# A nanobody against a Staphylococcus PBS lyase HEAT-like repeat protein

Target sequence: MEIKEVTQTPNPNTMKIVLQLSGDDFKPNTYSKVKDDQPDYINEILKIDGIASIFQAMNFISVDKKSDVVWDDLLPKVTDTLNEI

Starting nanobody, numbered sequentially along its chain: QVQLQESGGGLVQAGGSLRLSCTVSGRNFVPLGMGWFRQAAGKGREFVAAMNVFSGKTYHTDSVKGRFTISKDSAKNTMYLQMNSLKPEDTAVYYCAHSFRTRGLSRIEHYNNWGQGTQVTVSS

Co-folded model of the target and the binder:
Amino acid sequence: MEIKEVTQTPNPNTMKIVLQLSGDDFKPNTYSKVKDDQPDYINEILKIDGIASIFQAMNFISVDKKSDVVWDDLLPKVTDTLNEI
Amino acid sequence: QVQLQESGGGLVQAGGSLRLSCTVSGRNFVPLGMGWFRQAAGKGREFVAAMNVFSGKTYHTDSVKGRFTISKDSAKNTMYLQMNSLKPEDTAVYYCAHSFRTRGLSRIEHYNNWGQGTQVTVSS
């Protein structure tokens, strides 16, 4: 999966990641638990320790971390996961 | 739009030193890897050095180990290449680039955006 952009947001616990996705519009959705009926890339990110939730809309995701972890170790795990799918 | 700009190139005698700078512009942009490549006249672009921006782990090609040091200043959004003990064979156009990867940073295909390059010429 190709990452187009990674940007900080005003919330220090949230990173915005723009992806190269199919042109279909998705209804905005928030994911907080691994489930069989959601996209594989969503589940793979949620399996990473320290991830709290994912908001997905259009061609981007906003990834929320738990407040007691830092992005320094966590963000590379998220982006490496996306790059391998 | 993300833009990278190199500076600090020039003419230097063998044994001398230069420090190249790479400034990344783009509001709230978060690169994961940064790298330096070089291209000598008539040759392909080759890997010089790279850094994992978060861990600070660095990688250097063998011909520059001990002579070149890659570093960053997060407050200035700037990456540096300190080049010491320069040799005529270091003469090239030096390019900086960024990646959204932390692994395989010696691989040119893993880089997303490139600067325009800065000429380094080492005279004997």

All structures and binding effects here are computed rather than measured.

## CDR3 and CDR1 across the strand and helix

How does F100→R + R101→D change affinity for the target?

It probably lowers it, so the starting design remains the template, the best design so far. There, binder F100 lies against target I3, K4, E5 and V6, and binder R101 rests on target N83. The variant cannot be placed reliably on the target. Losing the aromatic ring or reversing the neighboring charge could each be responsible.

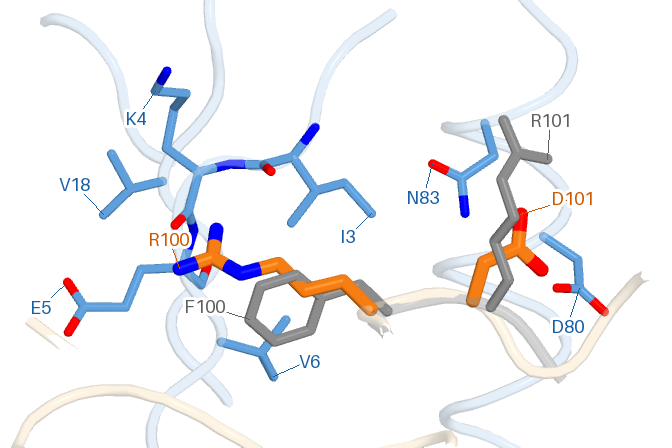
F100→R + R101→D laid onto the template's pose near target I3–V6 and N83, with old side chains gray, new ones orange and target residues blue. Here and below, any dashes link polar atoms that lie close in one sampled model; the text goes by what most predictions agree on, which may be fewer bonds.

Tighter or looser binding after L32→F + R101→N?

Looser, by prediction. Binder L32 in CDR1 sits against L75 and T79 of a target helix. Phenylalanine keeps the nonpolar character but may be too bulky, while asparagine may fall short of target N83. With no dependable model of the complex, neither idea can be checked.

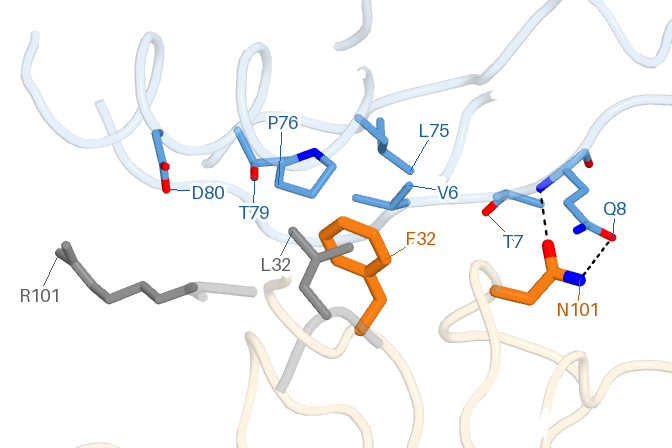
L32→F + R101→N, with target V6–Q8, L75, P76, T79 and D80.

Should R27→L + V30→I + R101→L be kept or cut?

Cut; predicted binding worsens. Binder R27 only grazes target T7, but binder V30 forms a backbone hydrogen bond with target V6 and nestles among V6, T7, Q8 and M15. Even one extra carbon might crowd that site, although the variant's placement is uncertain and it also loses two arginines.

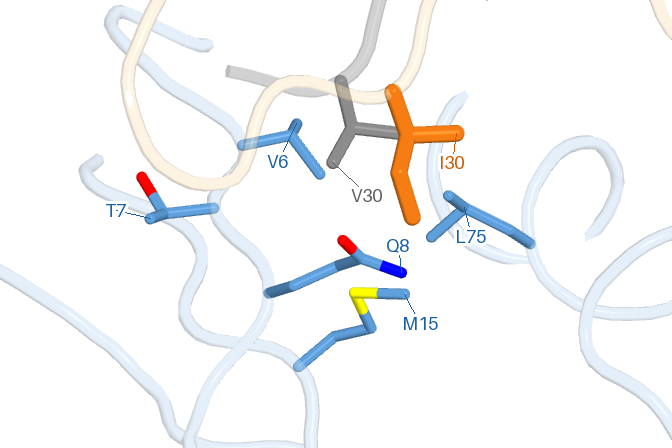
V30→I, with target V6–Q8, M15 and L75.

What does F29→Y + F100→R + N112→W do to affinity?

It probably lowers it. Binder F29 and N112 have only glancing contacts, the first with target V6 and T7, the second with target I3. Replacing the well-engaged F100 is therefore a plausible cause, but no clear binding mode emerges, and the large tryptophan could also interfere.

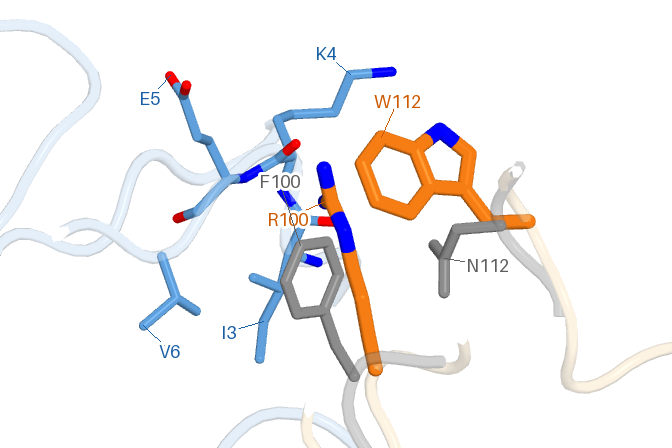
F100→R + N112→W laid onto the template's pose, with target I3–V6.

Is binding tighter or looser with F29→E + V30→I + R101→Q?

It is expected to be looser, and the variant finds no well-defined position. Glutamate brings a negative charge near the strand bearing target E5, and glutamine shortens the side chain that met target N83. V30→I again accompanies a loss, but so does a substitution at binder position 101, so neither is isolated.

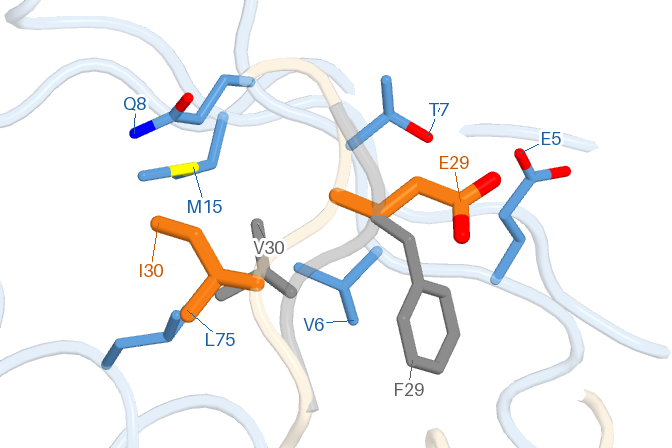
F29→E + V30→I, with target E5–Q8, M15 and L75.

What is the call on L32→M + R101→S: keep, cut or indifferent?

Cut; modelled binding worsens. Flexible methionine may fit target L75 and T79 less neatly than branched leucine, and serine offers target N83 little surface. These are inferences from the template, since the variant's own contacts are unresolved.

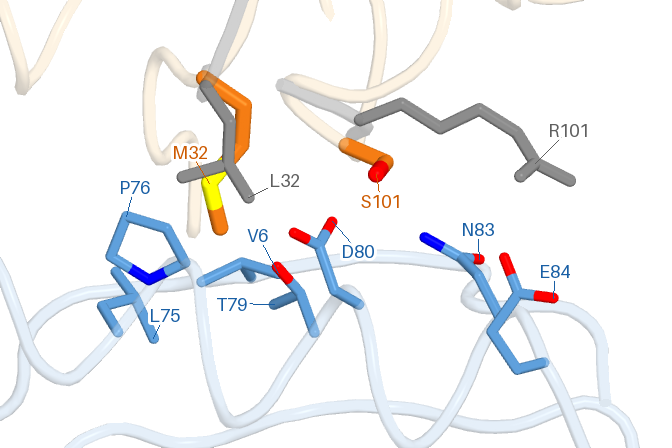
L32→M + R101→S laid onto the template's pose, with target L75, T79 and N83.

## The aromatic contacts of CDR2 and CDR3

How does F54→N + F100→I + R103→L change affinity?

It probably lowers it. In the template, F54 of CDR2 covers target D72, L75 and P76, while binder R103 forms salt bridges with target D80 and E84. The variant gives up that charge and two contacting rings at once. It has no trustworthy placement, and the cost cannot be divided among the three.

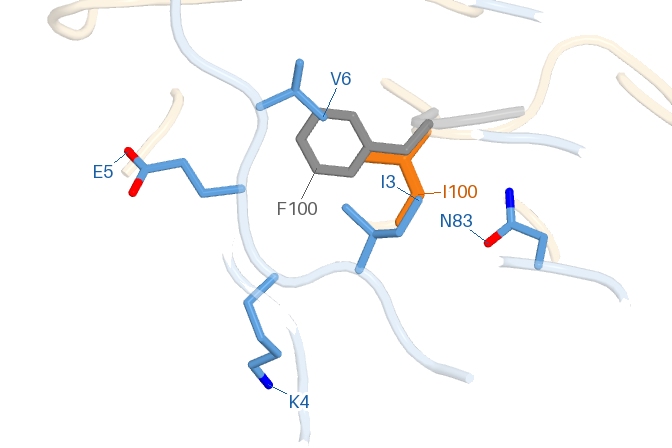
F100→I laid onto the template's pose, with target I3–V6 and N83.

Tighter or looser after F54→L's branched counterpart F54→I, combined as F54→I + F100→L?

Looser, the prediction says, with no settled orientation. Both binder positions stay hydrophobic, which suggests that hydrophobicity alone is not enough at one or both. A broad, flat ring may cover the helix near target P76, or the stretch from target I3 to V6, better than a smaller aliphatic group.

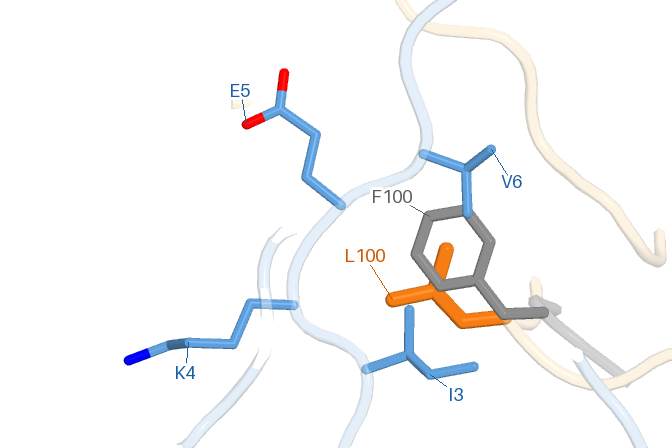
F100→L, with target I3–V6.

Keep, cut or indifferent on F100→G + R101→S?

Indifferent; predicted binding is about flat, and the template stays. The nanobody adopts a different pose. In place of the old contacts with target I3–V6 and N83, binder G100 makes a backbone hydrogen bond with target Q8, and binder S101 touches and hydrogen-bonds to target T7. These contacts may offset the lost ring, so the result does not show that F100 is dispensable in the original pose.

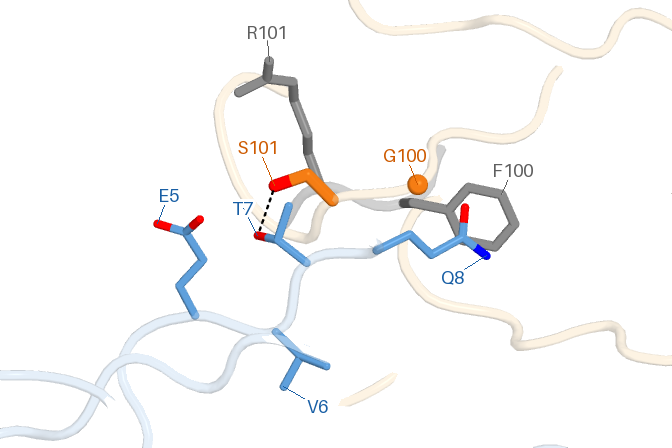
F100→G + R101→S, with the old binder laid onto the new pose beside target E5–Q8.

## CDR1 and CDR3 along target I3 to Q8

How is affinity affected by V30→F + R101→Y?

It probably falls. Binder V30 is already surrounded by target V6, T7, Q8 and M15, so a ring could push the loop away and strain its backbone hydrogen bond. The modelled complex is too uncertain to confirm this or to judge tyrosine beside target N83.

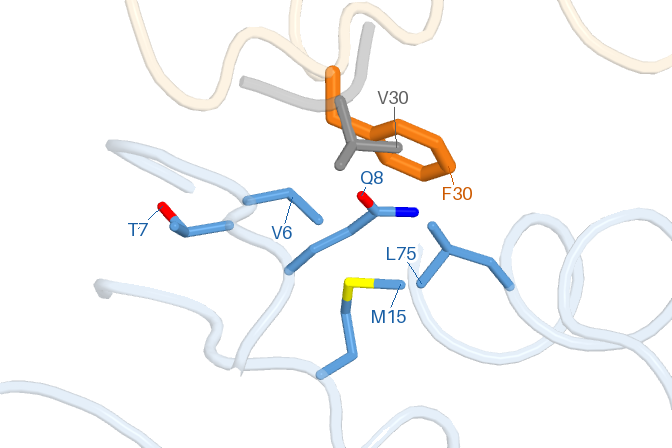
V30→F, with target V6–Q8, M15 and L75.

Does N28→D + F29→S + F100→L tighten or loosen binding?

It is predicted to loosen it, leaving no reliable geometry. Binder N28 leans on target Q8 and pairs with its backbone, a bond that aspartate could in principle keep. The new negative charge or the missing ring at binder position 100 may be the trouble. The effect of changing the lightly engaged F29 cannot be separated out.

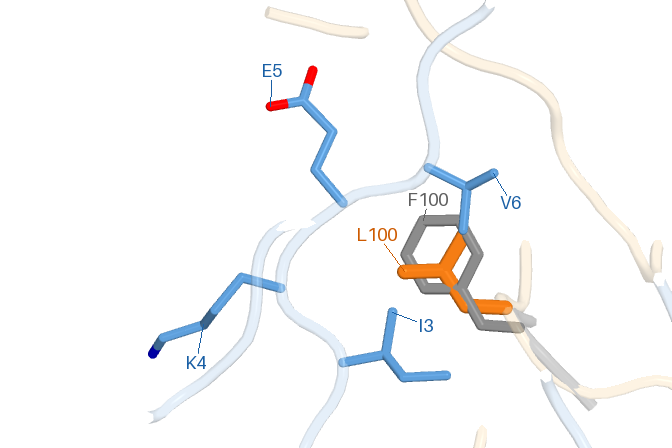
F100→L, with target I3, K4, E5 and V6.

Is F100→Q + R101→N one to keep or cut?

Cut; computed binding worsens. Polar amides replace the binder side chains that lay against target I3–V6 and N83. They plausibly supply less contact surface, and unlike the glycine and serine pair, they yield no convincing alternative pose.

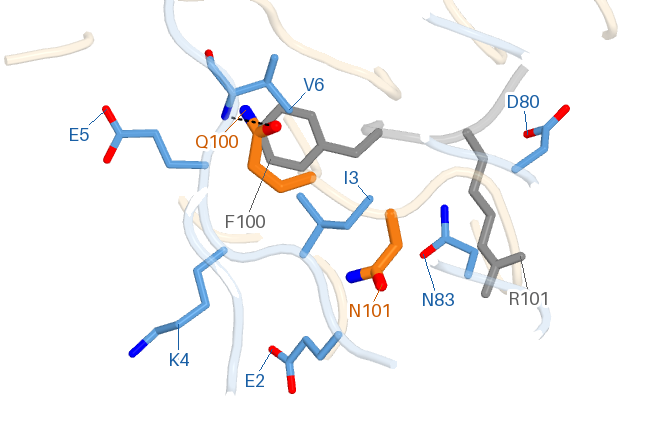
F100→Q + R101→N, with target E2–V6, D80 and N83.

What happens to affinity with V30→M + L32→A?

It probably drops. Methionine puts a longer chain into the site beside target V6 and M15, while alanine removes most of the side chain that reached target L75 and T79. Either could spoil the fit, though where this variant would sit is unclear.

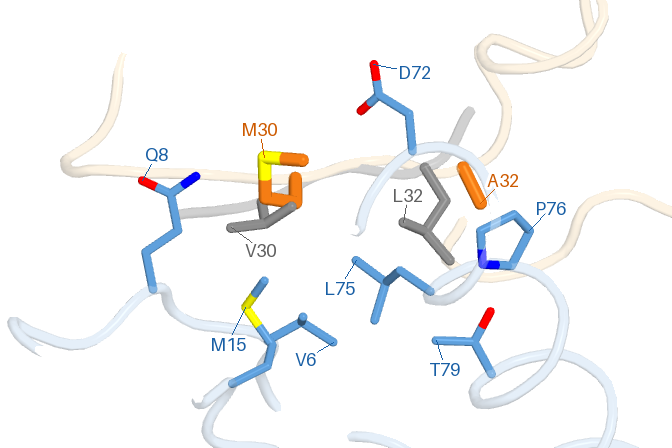
V30→M + L32→A, with target V6, Q8, M15, L75 and T79.

Tighter or looser binding after F54→L + F100→L?

Looser is the prediction, again without a dependable pose. Alongside F100→L, neither leucine nor isoleucine at binder position 54 matches the template. This fits a preference for rings against the target's helix and strand, although the shared F100→L could explain both results.

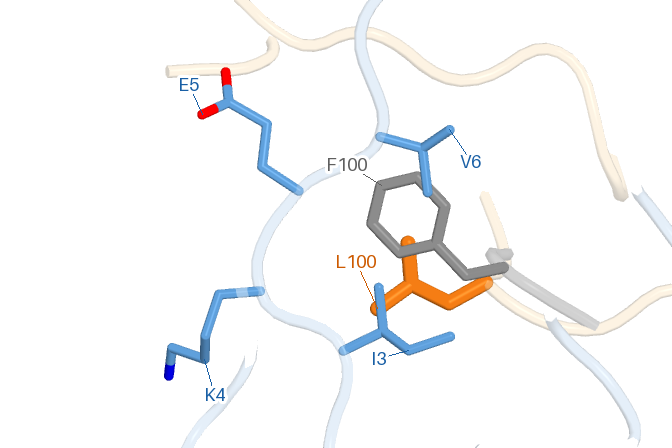
F100→L laid onto the template's pose, with target I3–V6.

## CDR3 near target D80 and E2

What is the call on F29→S + T102→R?

Keep; predicted binding improves greatly, and this variant becomes the template. Binder T102 offered target D80 a hydrogen bond, whereas R102 forms a salt bridge with D80 and lies along both it and target P76. Binder S29 only brushes target V6 and T7, as F29 did.

Nearby contacts shift too: binder V30 gains target L75, binder L32 trades L75 for P76, and binder R103 loses its salt bridge to target E84. Arginine's reach and charge are the likeliest source of the gain, although the two substitutions are not tested apart.

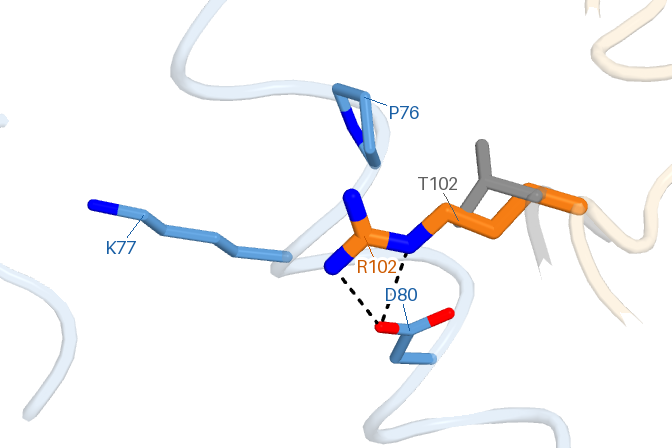
T102→R, with target P76, K77 and D80.

How does R103→N + I108→E + N112→Q change affinity?

It probably raises it, and all three substitutions pass into the template. Binder N112 hydrogen-bonded to the backbone of target I3, while the longer Q112 rests against target E2. Binder N103 gives up the salt bridge to target D80, and position 108 has no lasting target contact before or after. R102 may make a second arginine at D80 unnecessary, but the contacts do not clearly explain the gain.

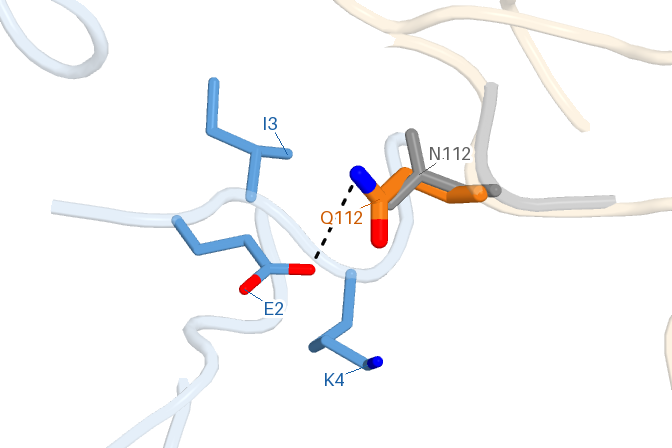
N112→Q, with target E2, I3 and K4.

## CDR1 beside target E5 and T7

Is binding tighter or looser with R27→L + V30→L + F100→N?

Far looser, by prediction, and no credible placement remains. In the template, binder R27 meets target T7, binder V30 fits among target V6–Q8, M15 and L75, and binder F100 covers target I3–V6. Reshaping V30 while swapping the ring for a small amide plausibly disturbs both main holds on the strand, though no single substitution can be blamed.

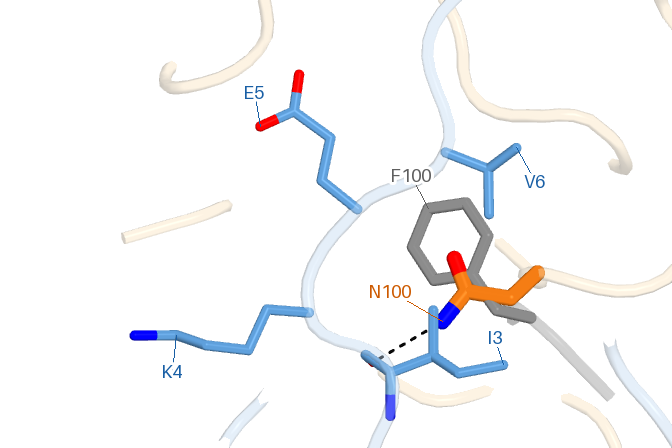
F100→N, with target I3–V6.

Keep, cut or indifferent on S29→K + R102→S?

Cut; predicted binding worsens sharply. Binder S29, which in this template hydrogen-bonds to target E5, becomes a lysine that lies against E5 and forms a salt bridge. Binder S102 manages only a hydrogen bond to target D80, losing arginine's salt bridge and its close contact with P76 and D80. The loss at the helix seems to outweigh the new ion pair, consistent with the earlier gain that accompanied T102→R, though lysine may carry its own cost.

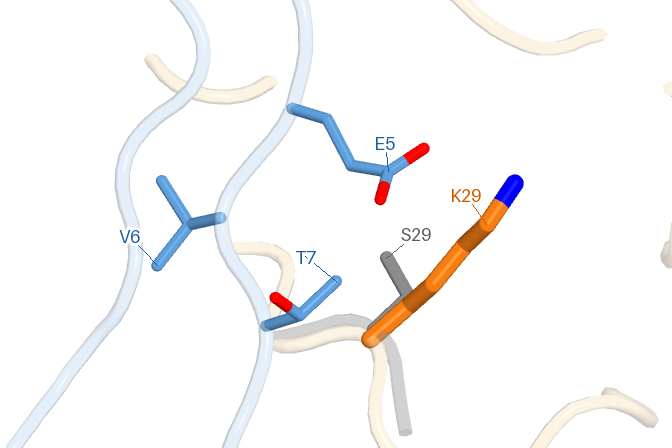
S29→K, with target E5, V6 and T7.

What does R27→N + S99→A do to affinity?

It probably raises it, and the variant becomes the template. Binder N27 loses arginine's contact with target T7, binder N28 no longer leans on target Q8, and position 99 has no persistent target contact in either form. The contacts do not explain the improvement; an effect on loop shape is one possibility.

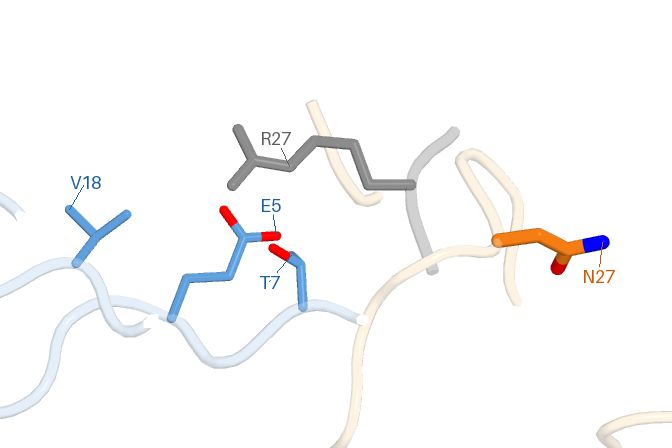
R27→N, with target E5, T7 and V18.

## The whole interface

The best design overall carries R27→N + F29→S + S99→A + T102→R + R103→N + I108→E + N112→Q. It is predicted to bind far better than the starting nanobody, and its interface is modelled with confidence.

Final sequence: QVQLQESGGGLVQAGGSLRLSCTVSGNNSVPLGMGWFRQAAGKGREFVAAMNVFSGKTYHTDSVKGRFTISKDSAKNTMYLQMNSLKPEDTAVYYCAHAFRRNGLSREEHYQNWGQGTQVTVSS

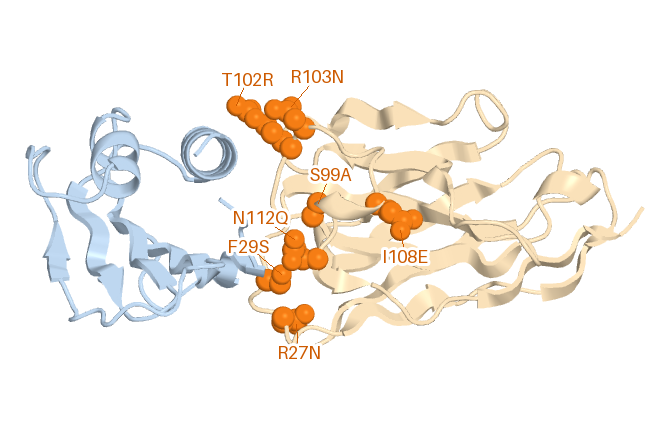
The final complex, with the target pale blue, the binder pale orange and side chains that differ from the start as orange spheres.

Along the target's strand, the predictions favor backbone pairing from binder N28 and V30 to target Q8 and V6. They favor a compact valine at binder position 30, beside target M15, and a phenylalanine at 100 across target I3–V6. At the edge, binder Q112 adds hydrogen bonds to target E2 and K4.

On the helix, they favor leucine at binder position 32 against target L75, P76 and T79, phenylalanine at 54 against target D72, L75 and P76, and arginine at 101 against target N83. The strongest suggestion is a long, positive side chain at binder position 102, reaching across target P76 to D80. With that arginine present, the charge at binder position 103 appears dispensable, and small polar residues are accommodated at 27 and 29.

The predictions discourage enlarging V30, replacing L32, shortening R102, or removing the rings at 54 and 100 if this pose is to be kept. Because every variant combines substitutions, each of these preferences is an inference from groups of changes.